Biochemist: The target is a stress-response A/B barrel domain-containing protein from Micrococcaceae: MFYQLVSFTFPEDITSEARTSFEDALRSLPGKIPELEDVRVIRAFDDVNVTGYVSVFASEEDYQRYLEHPDHAPIGVLAESVCSRIRRLLLDDDRPSILASGQQDEQLSQLA

The starting nanobody, numbered sequentially along its chain, is: EVQLVESGGGLVQAGGSLRLSCVASGIISPNNVMAWYRQPPGNERDWVATILVDNTSYADSVKGRFTVSRDNAKNTLYLQMNSLEPEDTATYYCWDFYKSIWGQGTLVTVSS

Predicted structure:
Amino acid sequence: MFYQLVSFTFPEDITSEARTSFEDALRSLPGKIPELEDVRVIRAFDDVNVTGYVSVFASEEDYQRYLEHPDHAPIGVLAESVCSRIRRLLLDDDRPSILASGQQDEQLSQLA
Amino acid sequence: EVQLVESGGGLVQAGGSLRLSCVASGIISPNNVMAWYRQPPGNERDWVATILVDNTSYADSVKGRFTVSRDNAKNTLYLQMNSLEPEDTATYYCWDFYKSIWGQGTLVTVSS
Repeated sequence: MFYQLVSFTFPEDITSEARTSFEDALRSLPGKIPELEDVRVIRAFDDVNVTGYVSVFASEEDYQRYLEHPDHAPIGVLAESVCSRIRRLLLDDDRPSILASGQQDEQLSQLA
Repeated sequence: EVQLVESGGGLVQAGGSLRLSCVASGIISPNNVMAWYRQPPGNERDWVATILVDNTSYADSVKGRFTVSRDNAKNTLYLQMNSLEPEDTATYYCWDFYKSIWGQGTLVTVSS
């Protein structure tokens, strides 16, 4: 599986309304973009202004198609306007998805 | 049941201005991600602008000329288009991110 791990840092003066709405938009992306197989959007345990984003793709090619998808562009650009900092890490792993219903969410929490 | 209706398109000379409106027929959350797209004749639909609460983002080709705004009391999204160029000729679409719905579009023709 191919993974994009992102940390979104928000300014301290962001409204809860704007932050939650952005996080919910990220959670809805798998239903809109077929190349995006799954996501997790989890607020950081040790930094109240940081949200972790984990996205899963079958391949790097699917990740590139996701970047070009019409529904991605407005969300990607919105991230740059609502966040004060964005850090990204791309991972390629031959193993099955670390995201599944239940147990694999716990593994992602340990990686953050 | 929810519909988006764009209006305000028409024929305008280069350098002119238009204001597009997008009225939603049902209740849309004020924290919804809303956007404007455009489809030039014979081309793909391109992202133009996004709004979430008070955060706005624009395509480079329209920055400084176009302004997106929202009136939550009227369930209406606006696109103020200034300094119009022939390259801005397109059908303009309102887009609701959460409902994954488009309006019917409003045609803007910019003559030289």

Structural biologist: All structures and effects on binding here are computed, not measured.

Biochemist: The starting nanobody is our reference, and without a settled pose it has no contacts to assign. Is its CDR2 mutation L52->A a predicted upgrade or downgrade?

Structural biologist: A downgrade. The shorter side chain yields no settled pose either, so the structure offers no explanation.

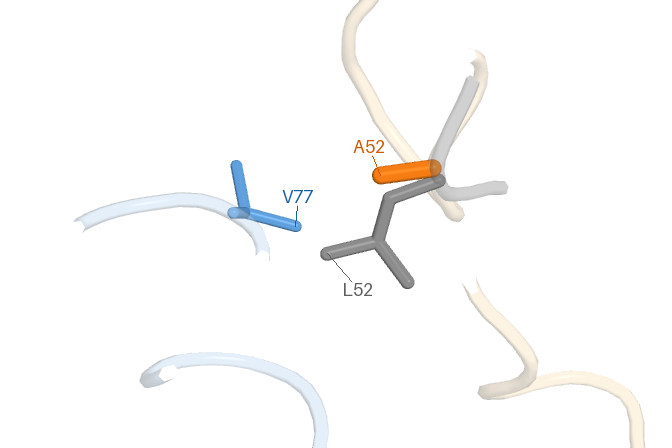
L52->A near target V77, with the old binder laid onto the new pose; close-ups show old side chains in gray, new ones in orange and target residues in blue. Each close-up shows one of several predicted models, with close polar atoms joined by dashes; the description keeps to bonds found in a majority of the models.

Biochemist: Is S100->D, in the reference's CDR3, predicted to be deleterious to binding?

Structural biologist: Yes, deleterious. The binding mode stays uncertain, so I can't say what the new negative charge meets.

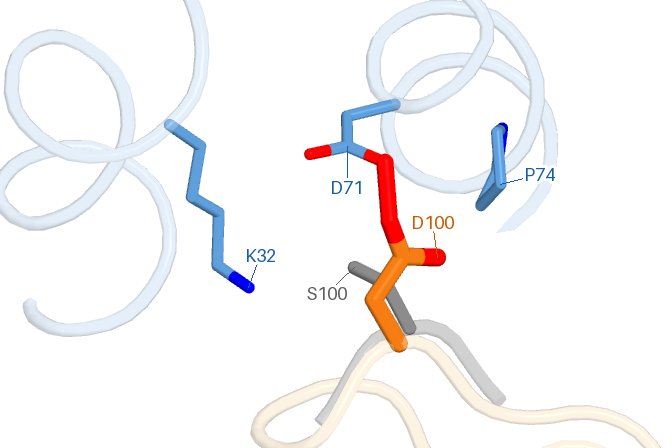
S100->D with target K32, D71 and P74, the old binder laid onto the new pose.

Biochemist: True or false: with L52->N in CDR2, the nanobody is expected to bind less well than the reference.

Structural biologist: True. A polar amide replaces the hydrophobic leucine, but no dependable pose shows why that hurts.

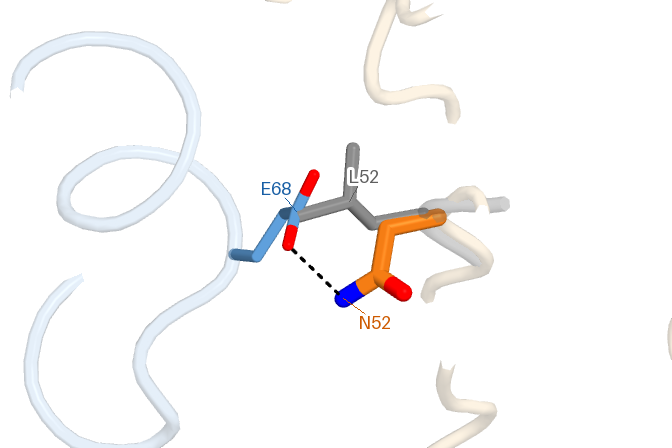
L52->N with target E68, the old binder laid onto the new pose.

Biochemist: Does combining N31->D in CDR1 with F97->D in CDR3 raise, lower or preserve predicted binding?

Structural biologist: It lowers it. The placement remains unresolved, and I can't single out either aspartate.

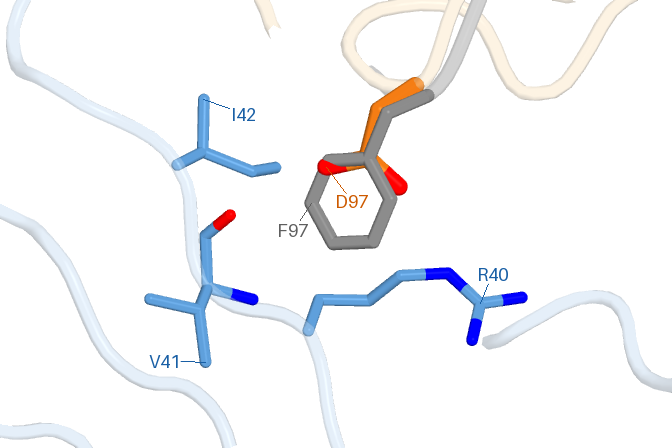
F97->D with target R40, V41 and I42, the old binder laid onto the new pose.

Biochemist: Which way does modelled binding move with S57->T in CDR2?

Structural biologist: It stays about flat. The threonine does pack against target S81 and hydrogen-bond to it, but that brings no clear gain, so the starting nanobody remains the reference.

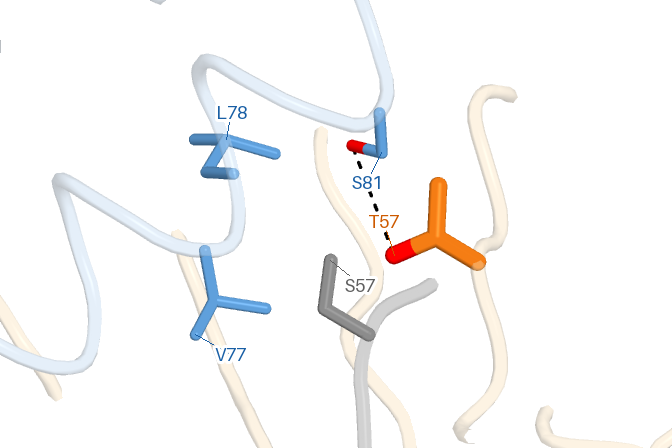
S57->T with target V77, L78 and S81.

Biochemist: Any predicted binding benefit from Y98->W in CDR3?

Structural biologist: None; it's a liability. With the larger ring there is still no reliable pose to interpret.

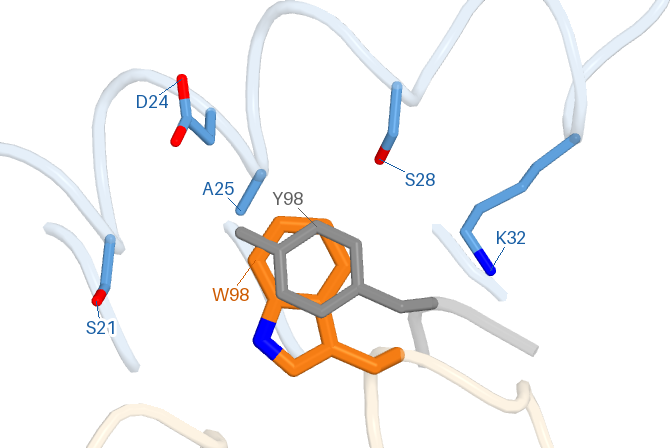
Y98->W with target S21, D24, A25, S28 and K32.

Biochemist: Next come V53->Y in CDR2 and W95->R in CDR3, neither with known contacts beforehand. A predicted upgrade or downgrade?

Structural biologist: A large upgrade, and this design becomes the reference. The nanobody now settles against the target's helices. Its R95 forms a salt bridge with target D71, in a loop, while Y53 just grazes target A18. The charge pair plausibly anchors the pose, though the mutations arrive together and neither can take sole credit.

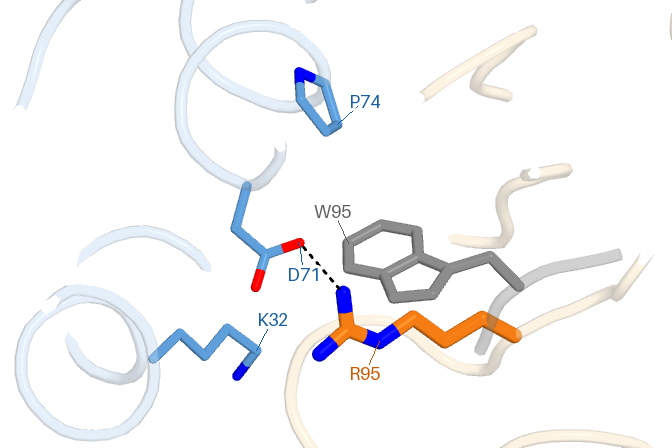
W95->R with target K32, D71 and P74.

Biochemist: In this reference, the binder's N32 in CDR1 makes no lasting contact, and its S57 rests on target V77. Is N32->Y with S57->N deleterious in the predictions?

Structural biologist: Yes. Y32 finds no steady partner, and N57 still meets V77. Elsewhere, binder T50 loses target L78, binder L52 loses target F22, and binder N55 loses its hydrogen bond to target S81. CDR2 seems to be unseated, though either mutation could be responsible.

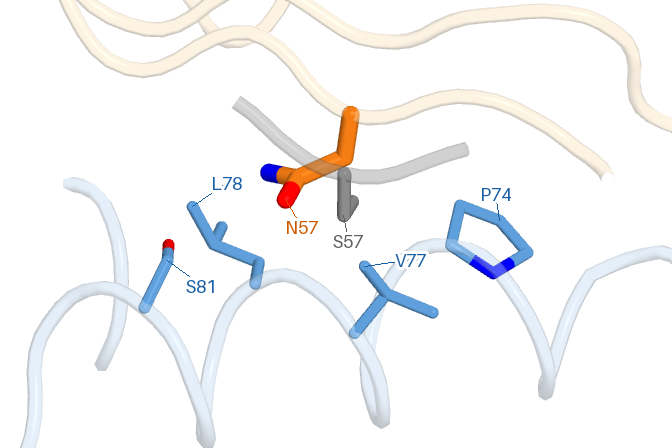
S57->N with target P74, V77, L78 and S81.

Biochemist: Binder L52 lies against target F22 and L78. Binder F97 sits among target A25, L29, K32, D71, P74 and I75, with its backbone hydrogen-bonded to K32. True or false: L52->D with F97->Y weakens predicted binding.

Structural biologist: True, severely, and the pose becomes uncertain again. Putting a charge or a hydroxyl into largely hydrophobic surroundings could be costly, since each must shed water, but this design can't separate the two.

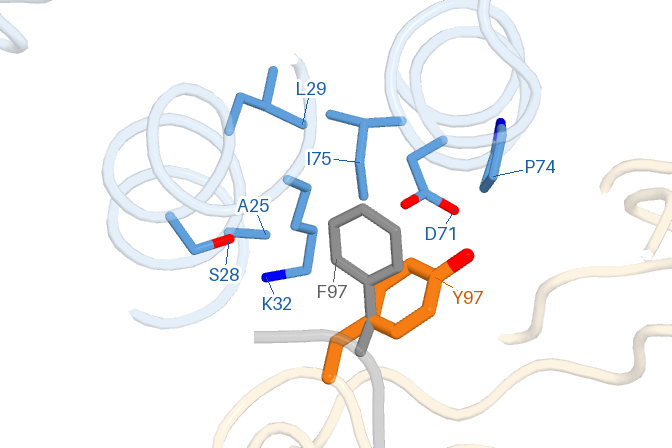
F97->Y, laid onto the earlier design's pose, with target A25, S28, L29, K32, D71, P74 and I75.

Biochemist: Binder N31 touches target E17 and hydrogen-bonds through its backbone to S21. Binder N55 hydrogen-bonds to target S81 and packs against S81 and V82. Does N31->Q with N55->Q raise, lower or preserve computed binding?

Structural biologist: It lowers it sharply, leaving no clear binding mode. Glutamine keeps the amide but adds a methylene, so I suspect at least one site is sensitive to reach.

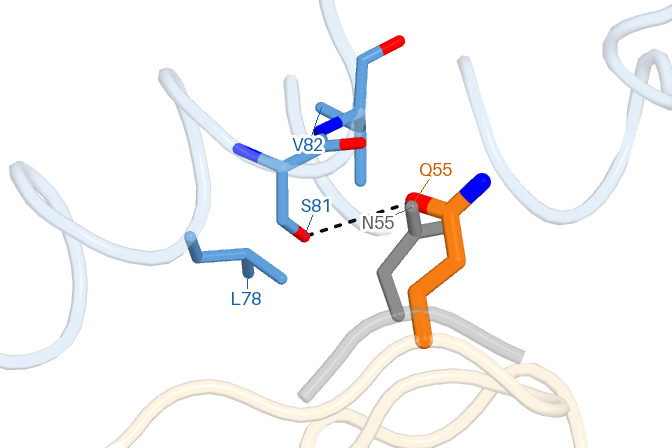
N55->Q with target L78, S81 and V82.

Biochemist: Back to S100->D, now in a reference where the serine hydrogen-bonds to target K32. Which way does predicted binding move?

Structural biologist: Strongly upward, making this the new reference. D100 only brushes K32, while binder Y98 shifts from target A25 to S28. A negative charge near that lysine may help, but no salt bridge appears, and the contacts don't account for so large a gain. The same mutation hurt the starting nanobody, so its value apparently depends on the rest of the binder.

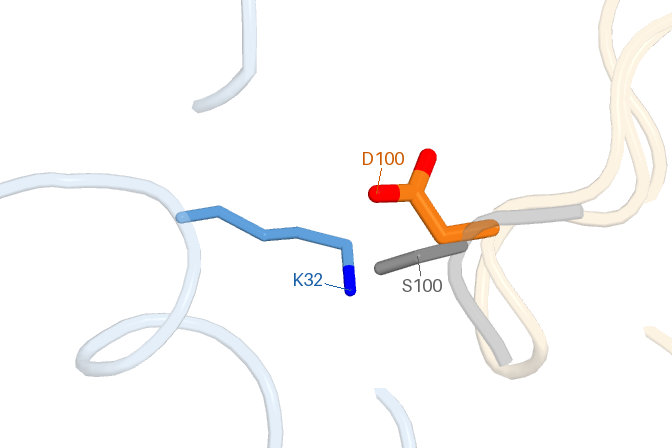
S100->D with target K32.

Biochemist: Binder Y98 now leans on target D24 and S28. Any predicted benefit from Y98->N?

Structural biologist: Yes, a benefit, and we carry it forward. N98 hydrogen-bonds to the backbone of target S21, and binder R95 and D100 both come to pack against target K32. A compact amide probably suits this polar stretch of helix better than a ring, letting CDR3 settle closer.

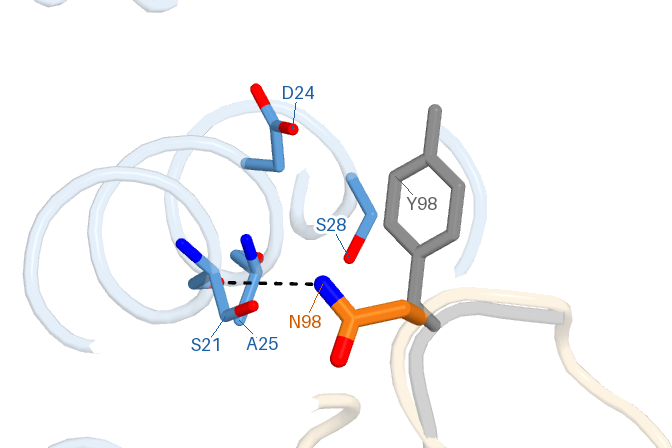
Y98->N with target S21, D24, A25 and S28.

Biochemist: With binder D100 packed against target K32, is D100->Y a modelled upgrade or downgrade?

Structural biologist: A downgrade. The tyrosine touches both S28 and K32, and binder N98 gains a hydrogen bond to target S21, yet that doesn't compensate. Like the earlier serine, tyrosine is neutral, which suggests the negative charge matters more here than added contact.

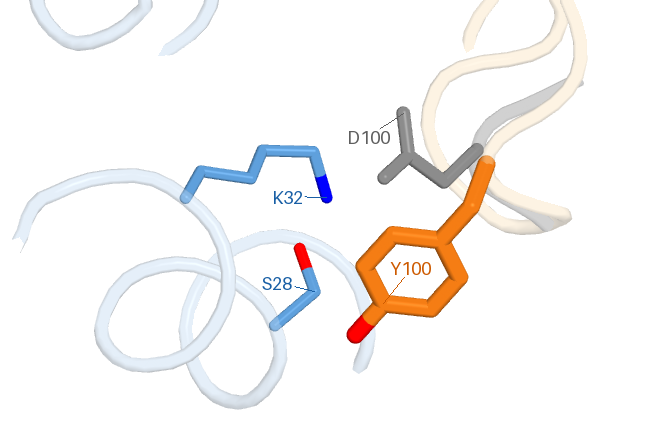
D100->Y with target S28 and K32.

Biochemist: Binder Y53 rests on target E17 and A18, and N55 still holds target S81 and V82. Is Y53->W with N55->F expected to be deleterious?

Structural biologist: Yes, badly so, and the model no longer settles on a pose. Both side chains grow, and phenylalanine cannot make the hydrogen bond to S81. Both designs that replace N55 fare poorly, but each carries a second mutation, so its role remains an inference.

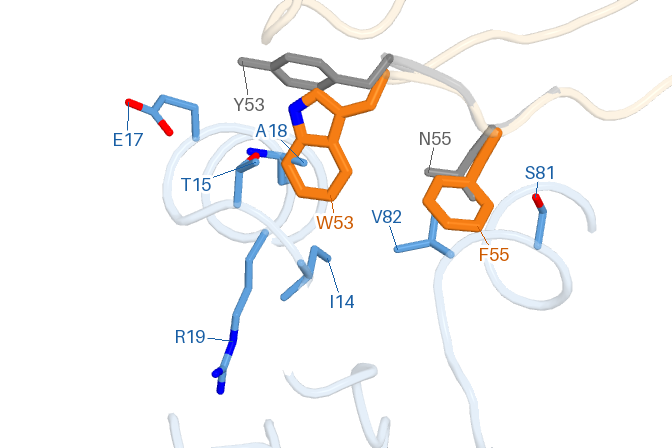
Y53->W and N55->F, laid onto the earlier design's pose, with target residues including E17, A18, S81 and V82.

Biochemist: Binder L52 contacts target A18, F22 and L78. True or false: with L52->Y, predicted binding falls below the reference.

Structural biologist: True, far below. Y52 hydrogen-bonds to the backbone of A18 and packs on A18, L78 and V82, but no longer on F22. Binder N98 gains a hydrogen bond to target S21. However, the binder's framework W47 loses target V77, and its T50 loses both L78 and a hydrogen bond to the backbone of target P74. The ring seems too bulky, levering its neighbours off the helix.

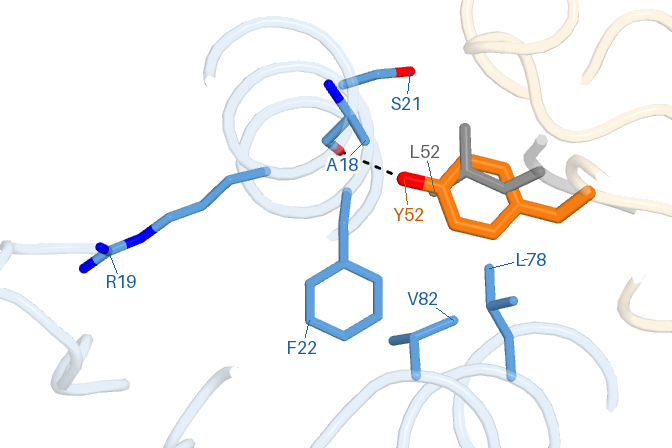
L52->Y with target A18, R19, S21, F22, L78 and V82.

Biochemist: Binder R95 bridges to target D71 and packs against K32 despite their like charges. Binder N98 bonds to the backbone of target S21. Does R95->K with N98->E raise, lower or preserve predicted binding?

Structural biologist: It lowers it. K95 keeps the salt bridge and stays near K32, but neither it nor binder D100 packs on that lysine now. E98 trades the S21 bond for one from its own backbone to K32, and lies against the negatively charged target D24. Binder L52 also picks up S21. Repulsion from D24 is a plausible cause, as is losing arginine's broad guanidinium group; the two aren't separated.

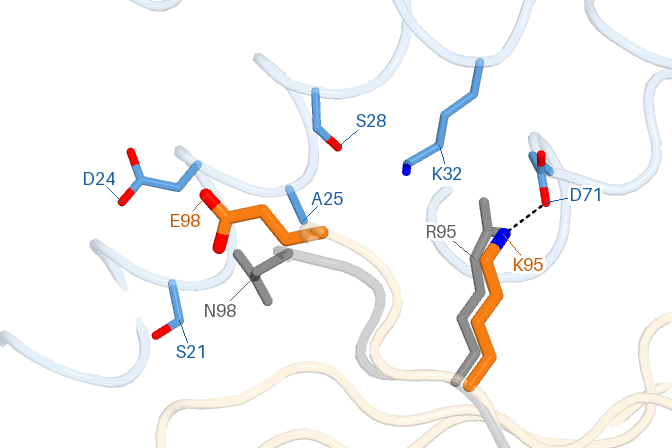
N98->E and R95->K with target S21, D24, A25, S28, K32 and D71.

Biochemist: Starting again from binder L52 against target A18, F22 and L78, which way does computed binding move with L52->E?

Structural biologist: Steeply downward. E52 keeps only A18. Binder N31 gains a contact with A18, but Y53 loses both that residue and target E17. A carboxylate is probably a poor partner for the hydrophobic F22 and L78.

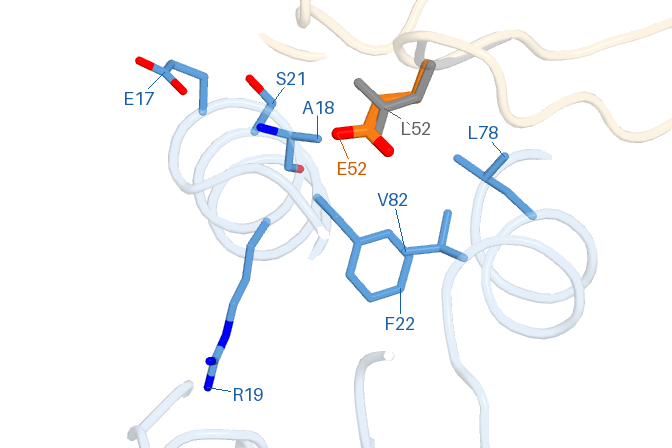
L52->E with target E17, A18, R19, S21, F22, L78 and V82.

Biochemist: Which design comes out best overall?

Structural biologist: The one carrying V53->Y, W95->R, Y98->N and S100->D. It has a well-defined modelled interface and is predicted to bind far better than the start: EVQLVESGGGLVQAGGSLRLSCVASGIISPNNVMAWYRQPPGNERDWVATILYDNTSYADSVKGRFTVSRDNAKNTLYLQMNSLEPEDTATYYCRDFNKDIWGQGTLVTVSS

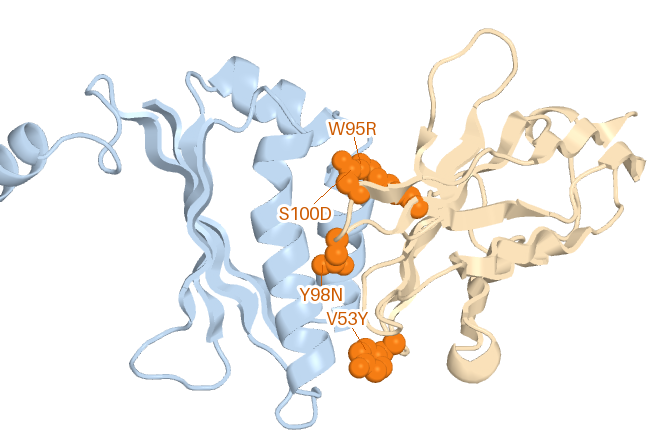
The whole final complex, with the target in pale blue, the binder in pale orange and side chains that differ from the start as orange spheres.

Biochemist: What does this target want from a binder?

Structural biologist: The predictions favor a closely fitted hydrophobic centre. Binder L52 meets target A18, F22 and L78, and every replacement tried fares worse, whether smaller, polar, charged or aromatic. Binder F97 nestles among target A25, L29, P74 and I75, though it is never mutated alone. The binder's V33, W47, T50 and S57 extend the packing across target A25, A73, P74, V77 and L78.

Around that centre, they favor matched charges and short polar side chains. Binder R95 pairs with target D71, which also takes a hydrogen bond from framework Y37, and an aspartate at binder position 100 sits beside target K32. Asparagines at binder positions 55 and 98 reach target S81 and the backbone of S21, while binder Y53 covers target E17 and A18.

The predictions argue against bulk or charge at binder position 52 and rings at 98 or 100. More tentatively, they disfavor polar groups at 97, larger residues at 55 and an acid facing target D24. A new contact is seldom worth having if it displaces the packing around it.